Minibinder design against a bacterial DUF1858 domain-containing protein

Target, the DUF1858 domain-containing protein: MRPAPCRRGRSCYPMAEKKISGDMVINEVIRQYPWTLPIFHRYEVDSCCGGANTIAFAASMQGLDLDLILAELESAAAGEE

Starting binder: SIRRLLARFDRDAIENLRLFARATGSIEDAREIARAQARRFLRRQGEPVSLADDLADLIIEEIQAQ

Folding the sequences together gives this model.
Amino acid sequence: MRPAPCRRGRSCYPMAEKKISGDMVINEVIRQYPWTLPIFHRYEVDSCCGGANTIAFAASMQGLDLDLILAELESAAAGEE
Amino acid sequence: SIRRLLARFDRDAIENLRLFARATGSIEDAREIARAQARRFLRRQGEPVSLADDLADLIIEEIQAQ
């Protein structure tokens, strides 16, 4: 059964939703999506010593590719289902 | 003392580790992450990083006690 079309004037694009953006705080992302913890851990931007920062800020501080990190985080968050 | 260091350890970090361990079913993976977090924390505190294993053990015990 296909999803019903949207009846409001807002965009409703199934399958294109993003759950995680660079403006989100790392600790809040981990609380909502616990499977993202190993990704933040691998980049050493996890909650112990930088988790109050946004993802974008932490990536900028370490010269990391923000788009790559976000893709990994989205993949981990999707796998929690 | 190491107990004092545990009291100073980021409580959000401990809670996030608990959520991760429950979601994945792997306390062993949580322990490895806790160990690395403890190493970074100890460096920031000016404490010997050789305490990381002991601190990680305490973090894991706290996670498992709740």

All structures and binding effects described here come from computation, and none was measured.

1. The binder swaps Leu19→Pro and Arg40→Val together scored below the starting design, which remained the parent. Arg40 had made a salt bridge with the target's Asp46 and a hydrogen bond to the backbone of its Glu44, whereas the short, uncharged valine only grazed target Ser47. Proline, a poor fit within helix 2, kept the leucine's contact with target Pro34 but lost Arg31. Either swap could have been responsible.

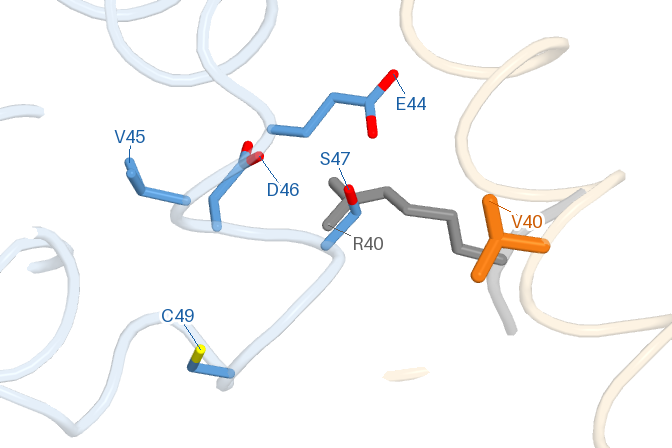
Arg40→Val near target Glu44, Asp46 and Ser47, with the old side chain in gray, the new one in orange and target residues in blue. These views use one predicted model apiece and draw its polar contacts as dashes; only those that persist from model to model count as bonds in the text.

2. Thr24→Ser with Ala36→Gly was predicted to improve binding, and this design became the parent. Serine lay against the target's Trp35 as threonine had, and position 36, in helix 3, still only brushed target His41. Each swap removed a methyl group, perhaps letting the helices settle more comfortably, but the contacts did not explain the gain.

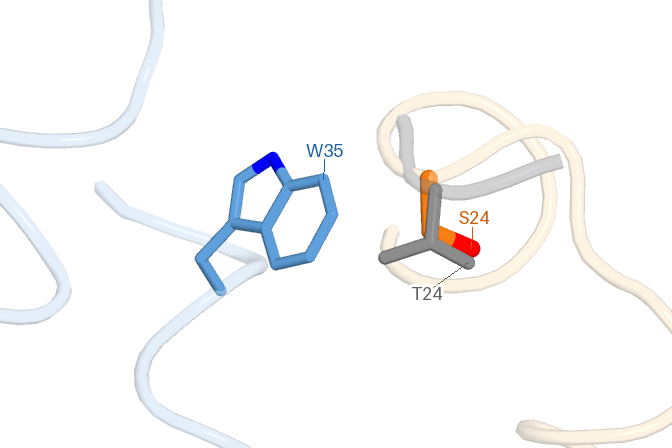
Thr24→Ser beside the target's Trp35.

3. Asp10→Ser and Gln64→Leu ranked higher, and both were carried forward. The loop aspartate had rested on the target's Cys48. Serine touched that area more lightly, while binder Asn16 gained a hydrogen bond to target Ser47. Removing a negative charge near a target loop that carries Glu44 and Asp46 may have helped, although Leu64, away from the interface in helix 4, could also have contributed.

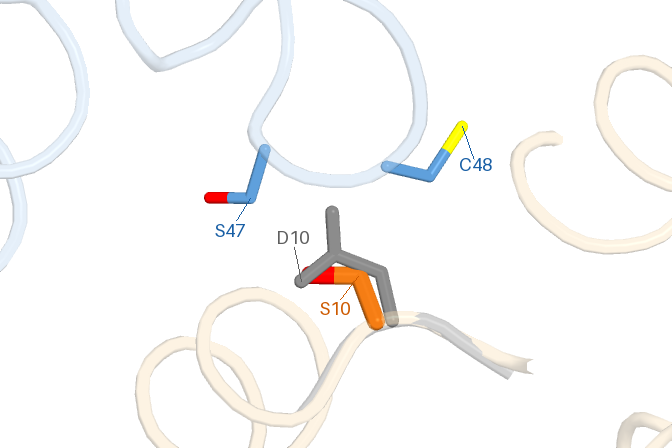
Asp10→Ser next to target Ser47 and Cys48.

4. Ala7→Lys with Asp53→Glu was predicted to be harmless, scoring about level with the parent, which was retained. These positions, in helices 1 and 4, made no lasting contact with the target before or after, consistent with their tolerating the change.

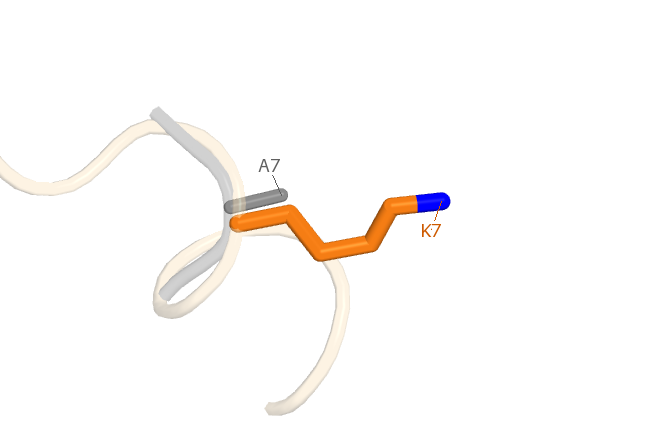
Ala7→Lys, with no target residue near enough to be drawn.

5. Asn16→Gln and Arg40→Lys ranked lower than the parent. Glutamine preserved the asparagine's hydrogen bonds to target Asn27 and Ser47 and its packing on Ile30. Lysine, despite keeping the positive charge, left the target's Glu44 and Asp46 and lay against Cys49. The lost salt bridge was the likelier cause, suggesting that arginine's reach and broad guanidinium group mattered as well as its charge.

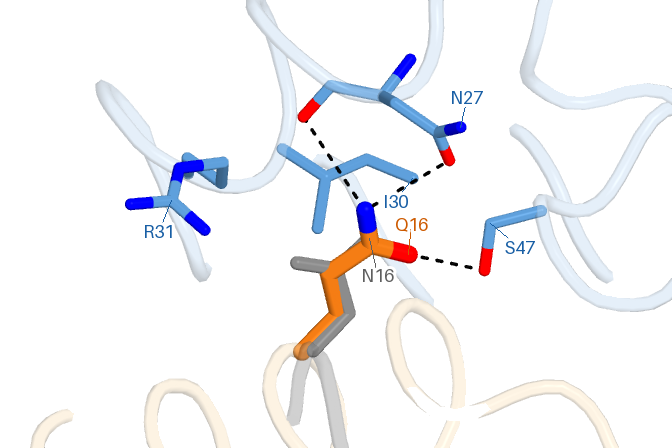
Asn16→Gln among target Asn27, Ile30, Arg31 and Ser47.

6. The pair Ser10→Leu and Leu19→Phe was predicted to be harmful. Leu10 gave up the serine's light contact with target Ser47 and Cys48, while Phe19 covered the target's Arg31 and Pro34 just as leucine had. The added hydrophobic bulk thus found no new partners, and the design was dropped despite a hydrogen bond gained between binder Gln37 and target Asp46.

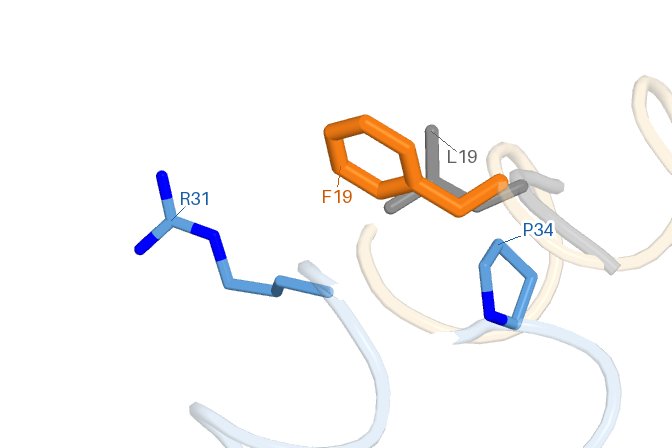
Leu19→Phe against the target's Arg31 and Pro34.

7. Asp12→Pro with Gly36→Ala scored about the same as the parent and was not adopted. Proline, early in helix 2 where it is more easily accommodated, stayed at the fringe of target Asn27, and the restored alanine just brushed target His41. Nearby hydrogen bonds were reshuffled: binder Asn16 traded target Ser47 for the Asn27 backbone, and binder Gln37 picked up Ser47. Gains and losses may have canceled.

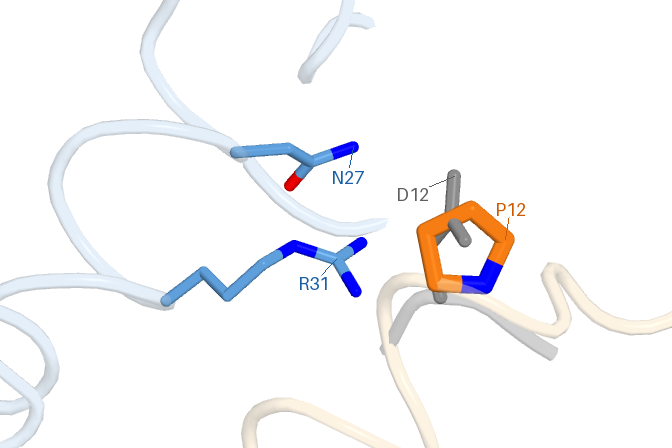
Asp12→Pro near target Asn27 and Arg31.

8. Ile33→Gln and Arg40→Tyr scored far below the parent. Glutamine still reached the target's Leu37 and Pro38 and made a hydrogen bond to His41, but it put a polar amide on a largely nonpolar patch. Tyrosine could not form the salt bridge to target Asp46 and scarcely reached Glu44. Binder Phe9 and Gln37 also came away from target Cys48, and a new salt bridge from binder Arg43 to target Glu44 did not rescue the design.

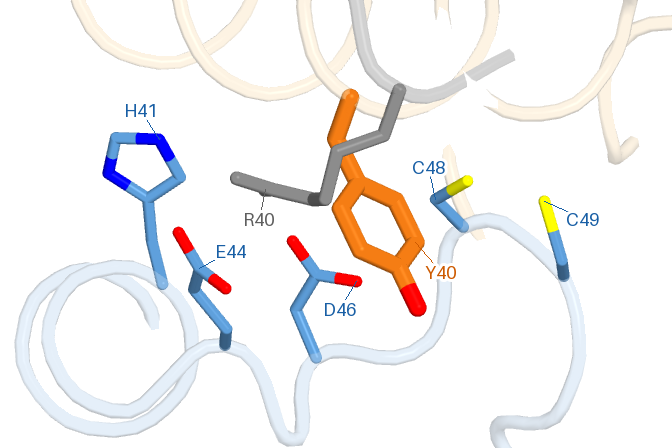
Arg40→Tyr facing target His41, Glu44 and Asp46.

9. Phe20→Leu together with Ile33→Val was predicted to impair binding severely. The phenylalanine had spanned the target's Trp35, Leu37 and Pro38, and leucine fell short of Trp35. Valine likewise lost the isoleucine's contact with target Pro38. Shrinking both side chains probably left the hydrophobic center underfilled, and binder Asn16 lost its hydrogen bond to target Ser47 as well.

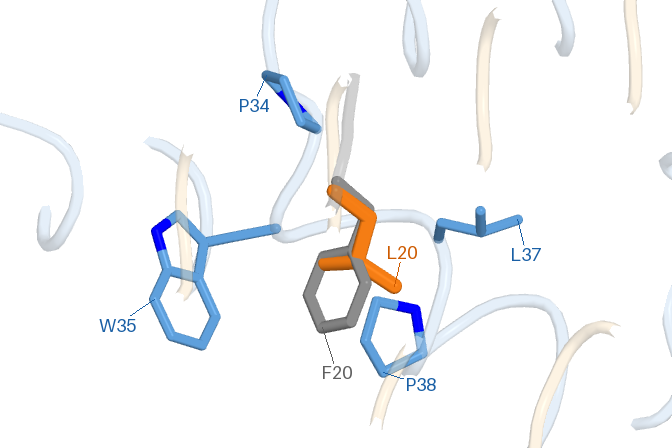
Phe20→Leu over target Pro34, Trp35, Leu37 and Pro38.

10. With Leu17→Met and Gln37→Ile, the design ranked lower. Methionine kept the contact with target Leu37, and isoleucine packed on the target's Asp46 and Cys48 as glutamine had, but binder Phe9 and Ala13 both slipped off Cys48. A branched, nonpolar side chain beside the aspartate may have unsettled the fit to this loop, though the methionine could not be excluded.

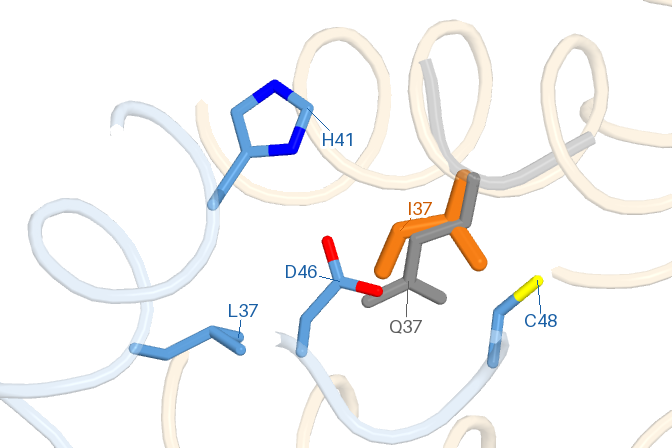
Gln37→Ile near target Leu37, His41, Asp46 and Cys48.

11. Ser24→Asp and Arg44→Phe were predicted to impair binding. Aspartate retained only a glancing contact with the target's Trp35, plausibly because a carboxylate prefers water to an indole ring. In helix 3, Arg44 had lain against target Cys49, whereas phenylalanine found no steady partner and also removed a positive charge near the acidic loop.

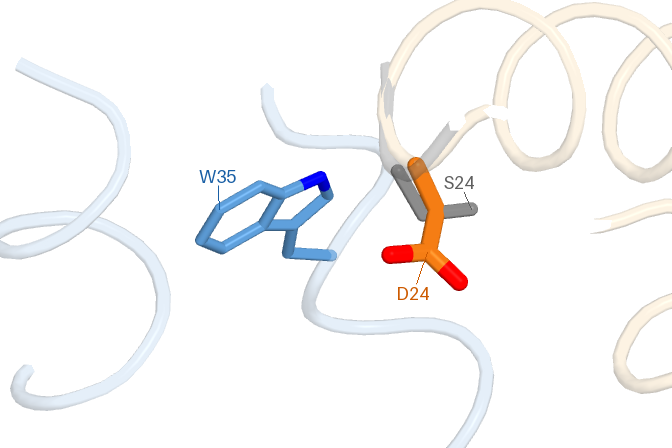
Ser24→Asp beside the target's Trp35.

12. Leu19→Tyr with Arg40→Ala scored below the parent. Tyrosine maintained the packing on target Arg31 and Pro34, but alanine was too short to engage the target, so the Asp46 salt bridge and the Glu44 contact disappeared. Binder Gln37 gained a hydrogen bond to that aspartate, which was evidently not enough to compensate.

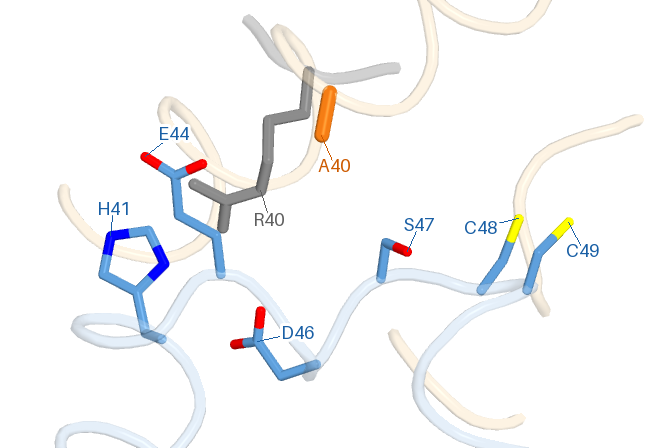
Arg40→Ala opposite target Glu44, Asp46 and Ser47.

13. Leu19→Met, again with Arg40→Ala, also ranked lower. Methionine touched the target's Pro34 but not Arg31, and alanine once more made no lasting contact. A decline with different residues at position 19 pointed toward the shared loss of arginine, although that swap was never tested alone.

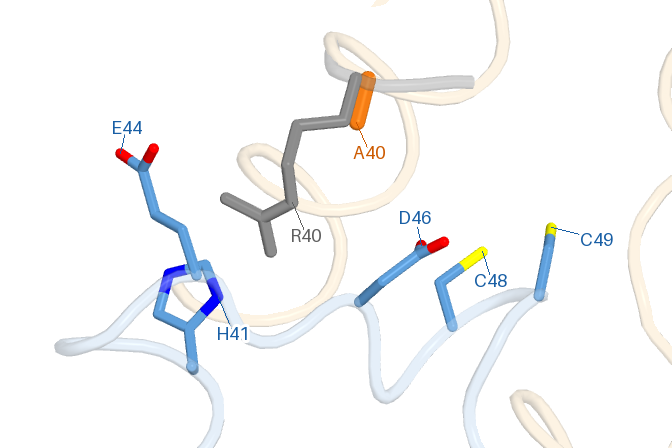
Arg40→Ala across from target His41, Glu44 and Asp46.

14. Combining Ser10→Ala and Ile33→Val was predicted to be harmful. Alanine only skimmed target Cys48, losing the serine's faint contact with Ser47. Valine held the target's Leu37 and His41 but missed Pro38, as in step 9, suggesting that isoleucine's extra carbon filled useful space. The drop was smaller than in that step, hinting that Phe20→Leu had carried a cost of its own.

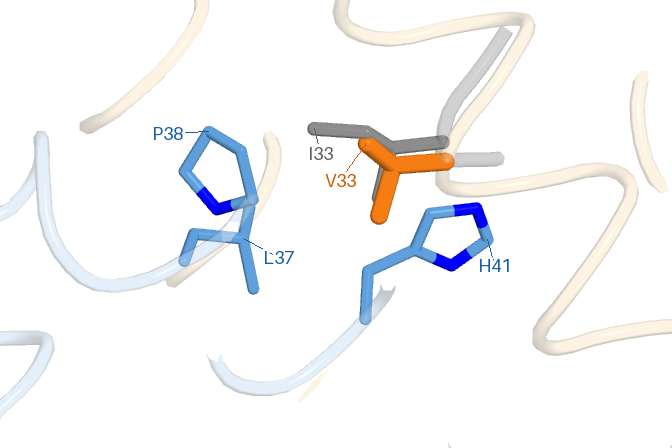
Ile33→Val against target Leu37, Pro38 and His41.

15. Phe20→Trp and Phe41→Tyr ranked far lower than the parent. Tryptophan lay on the target's Pro34, Leu37 and Pro38 but lost Trp35, and binder Ile33 came off Pro38. Tyr41 remained peripheral, grazing target Cys48 and Cys49. The larger ring at position 20 probably disturbed a close fit, for which new hydrogen bonds from binder Asn16 and Arg44 to the target backbone did not make up.

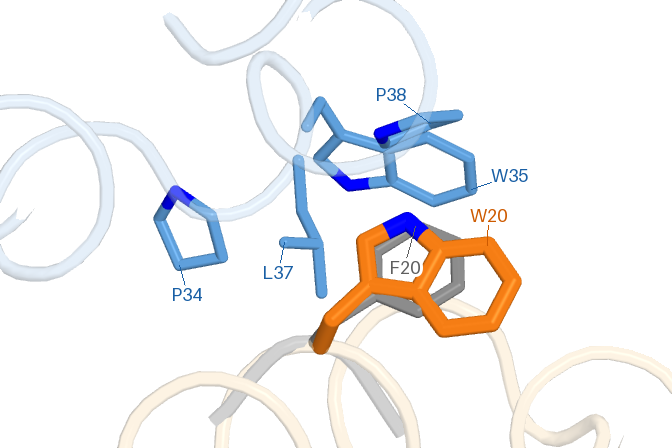
Phe20→Trp over target Pro34, Trp35, Leu37 and Pro38.

16. Leu19→Val with Phe20→Ile was predicted to be very harmful. The complex could not be modelled reliably, so no new contacts could be assigned. The original pair had covered the target's surface from Arg31 to Pro38. Adjacent β-branched residues would have had less reach and might also have weakened helix 2.

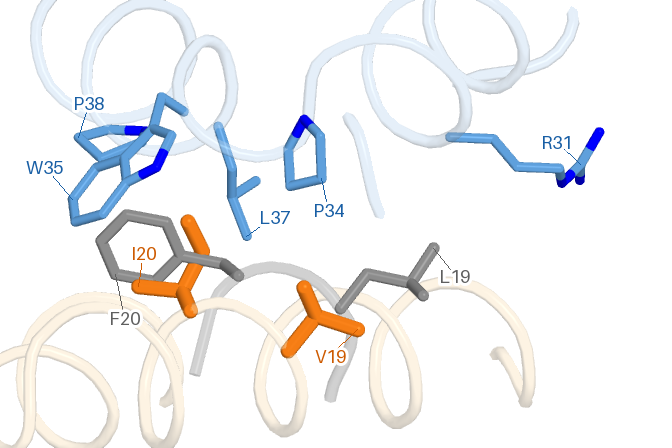
Leu19→Val and Phe20→Ile, with target Arg31, Pro34, Trp35, Leu37 and Pro38.

17. Arg22→Lys and Arg39→Ile scored above the parent and were carried forward. Neither position, in helices 2 and 3, touched the target steadily before or after, but binder Asp12 gained a hydrogen bond to target Asn27. Any benefit was presumably indirect, perhaps through the binder's own packing, and could not be assigned to either swap.

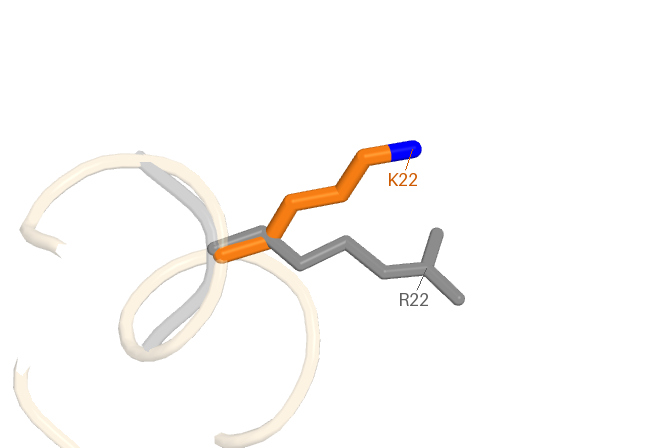
Arg22→Lys, with no target residue close enough to appear.

18. Phe9→Leu with Gln37→Arg scored far below the new parent. Arginine made a salt bridge with target Asp46 but gave up the glutamine's packing on Cys48, and leucine lost the loop phenylalanine's contact with that same cysteine. Binder Ala13 also left target Ser47 and Cys48, and the new Asp12 hydrogen bond vanished. The added charge pair apparently could not replace a snug fit around the target loop.

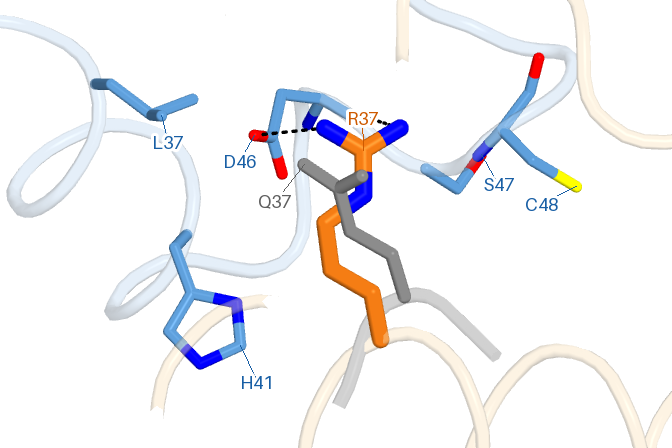
Gln37→Arg near target Asp46, Ser47 and Cys48.

The best design came from step 17 and carried Asp10→Ser, Arg22→Lys, Thr24→Ser, Ala36→Gly, Arg39→Ile and Gln64→Leu. It ranked far higher than the start, with a confidently predicted interface.

Final binder: SIRRLLARFSRDAIENLRLFAKASGSIEDAREIARGQAIRFLRRQGEPVSLADDLADLIIEEILAQ

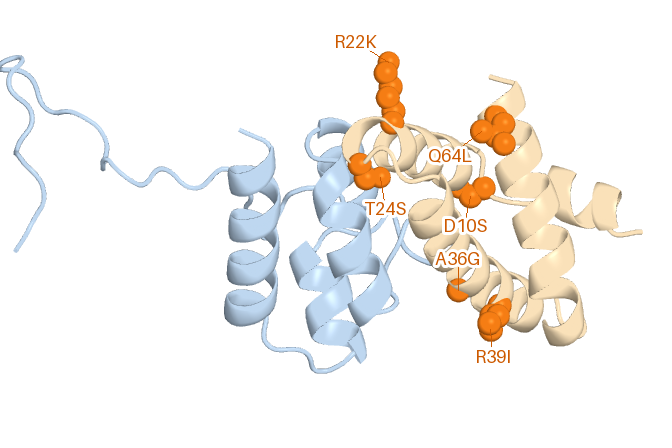
The final complex, with the target in pale blue, the binder in pale orange and side chains that differ from the start as orange spheres.

Because the swaps came in pairs, preferences at single positions remain inferences. The predictions favor a closely fitted hydrophobic center, with binder Phe20 across the target's Trp35, Leu37 and Pro38, and binder Ile33 on the target's Leu37, Pro38 and His41. Leucines at binder positions 17 and 19 and small residues at 23 and 24 complete this patch.

Along the target's loop from Glu44 to Cys49, the predictions favor binder Arg40 paired with Asp46, binder Phe9, Ala13 and Gln37 around Cys48, binder Arg44 on Cys49, and a small, neutral serine at binder position 10. The binder's Asp12 and Asn16 supply hydrogen bonds to target Asn27 and Ser47, respectively.

The changes to avoid, on these predictions, are resizing binder Phe20, shortening Ile33 or making it polar, replacing Arg40 even with lysine, putting a negative charge against target Trp35, and uncovering target Cys48. The modelled gains came from modest changes at the rim and away from the interface, with the central side chains left in place.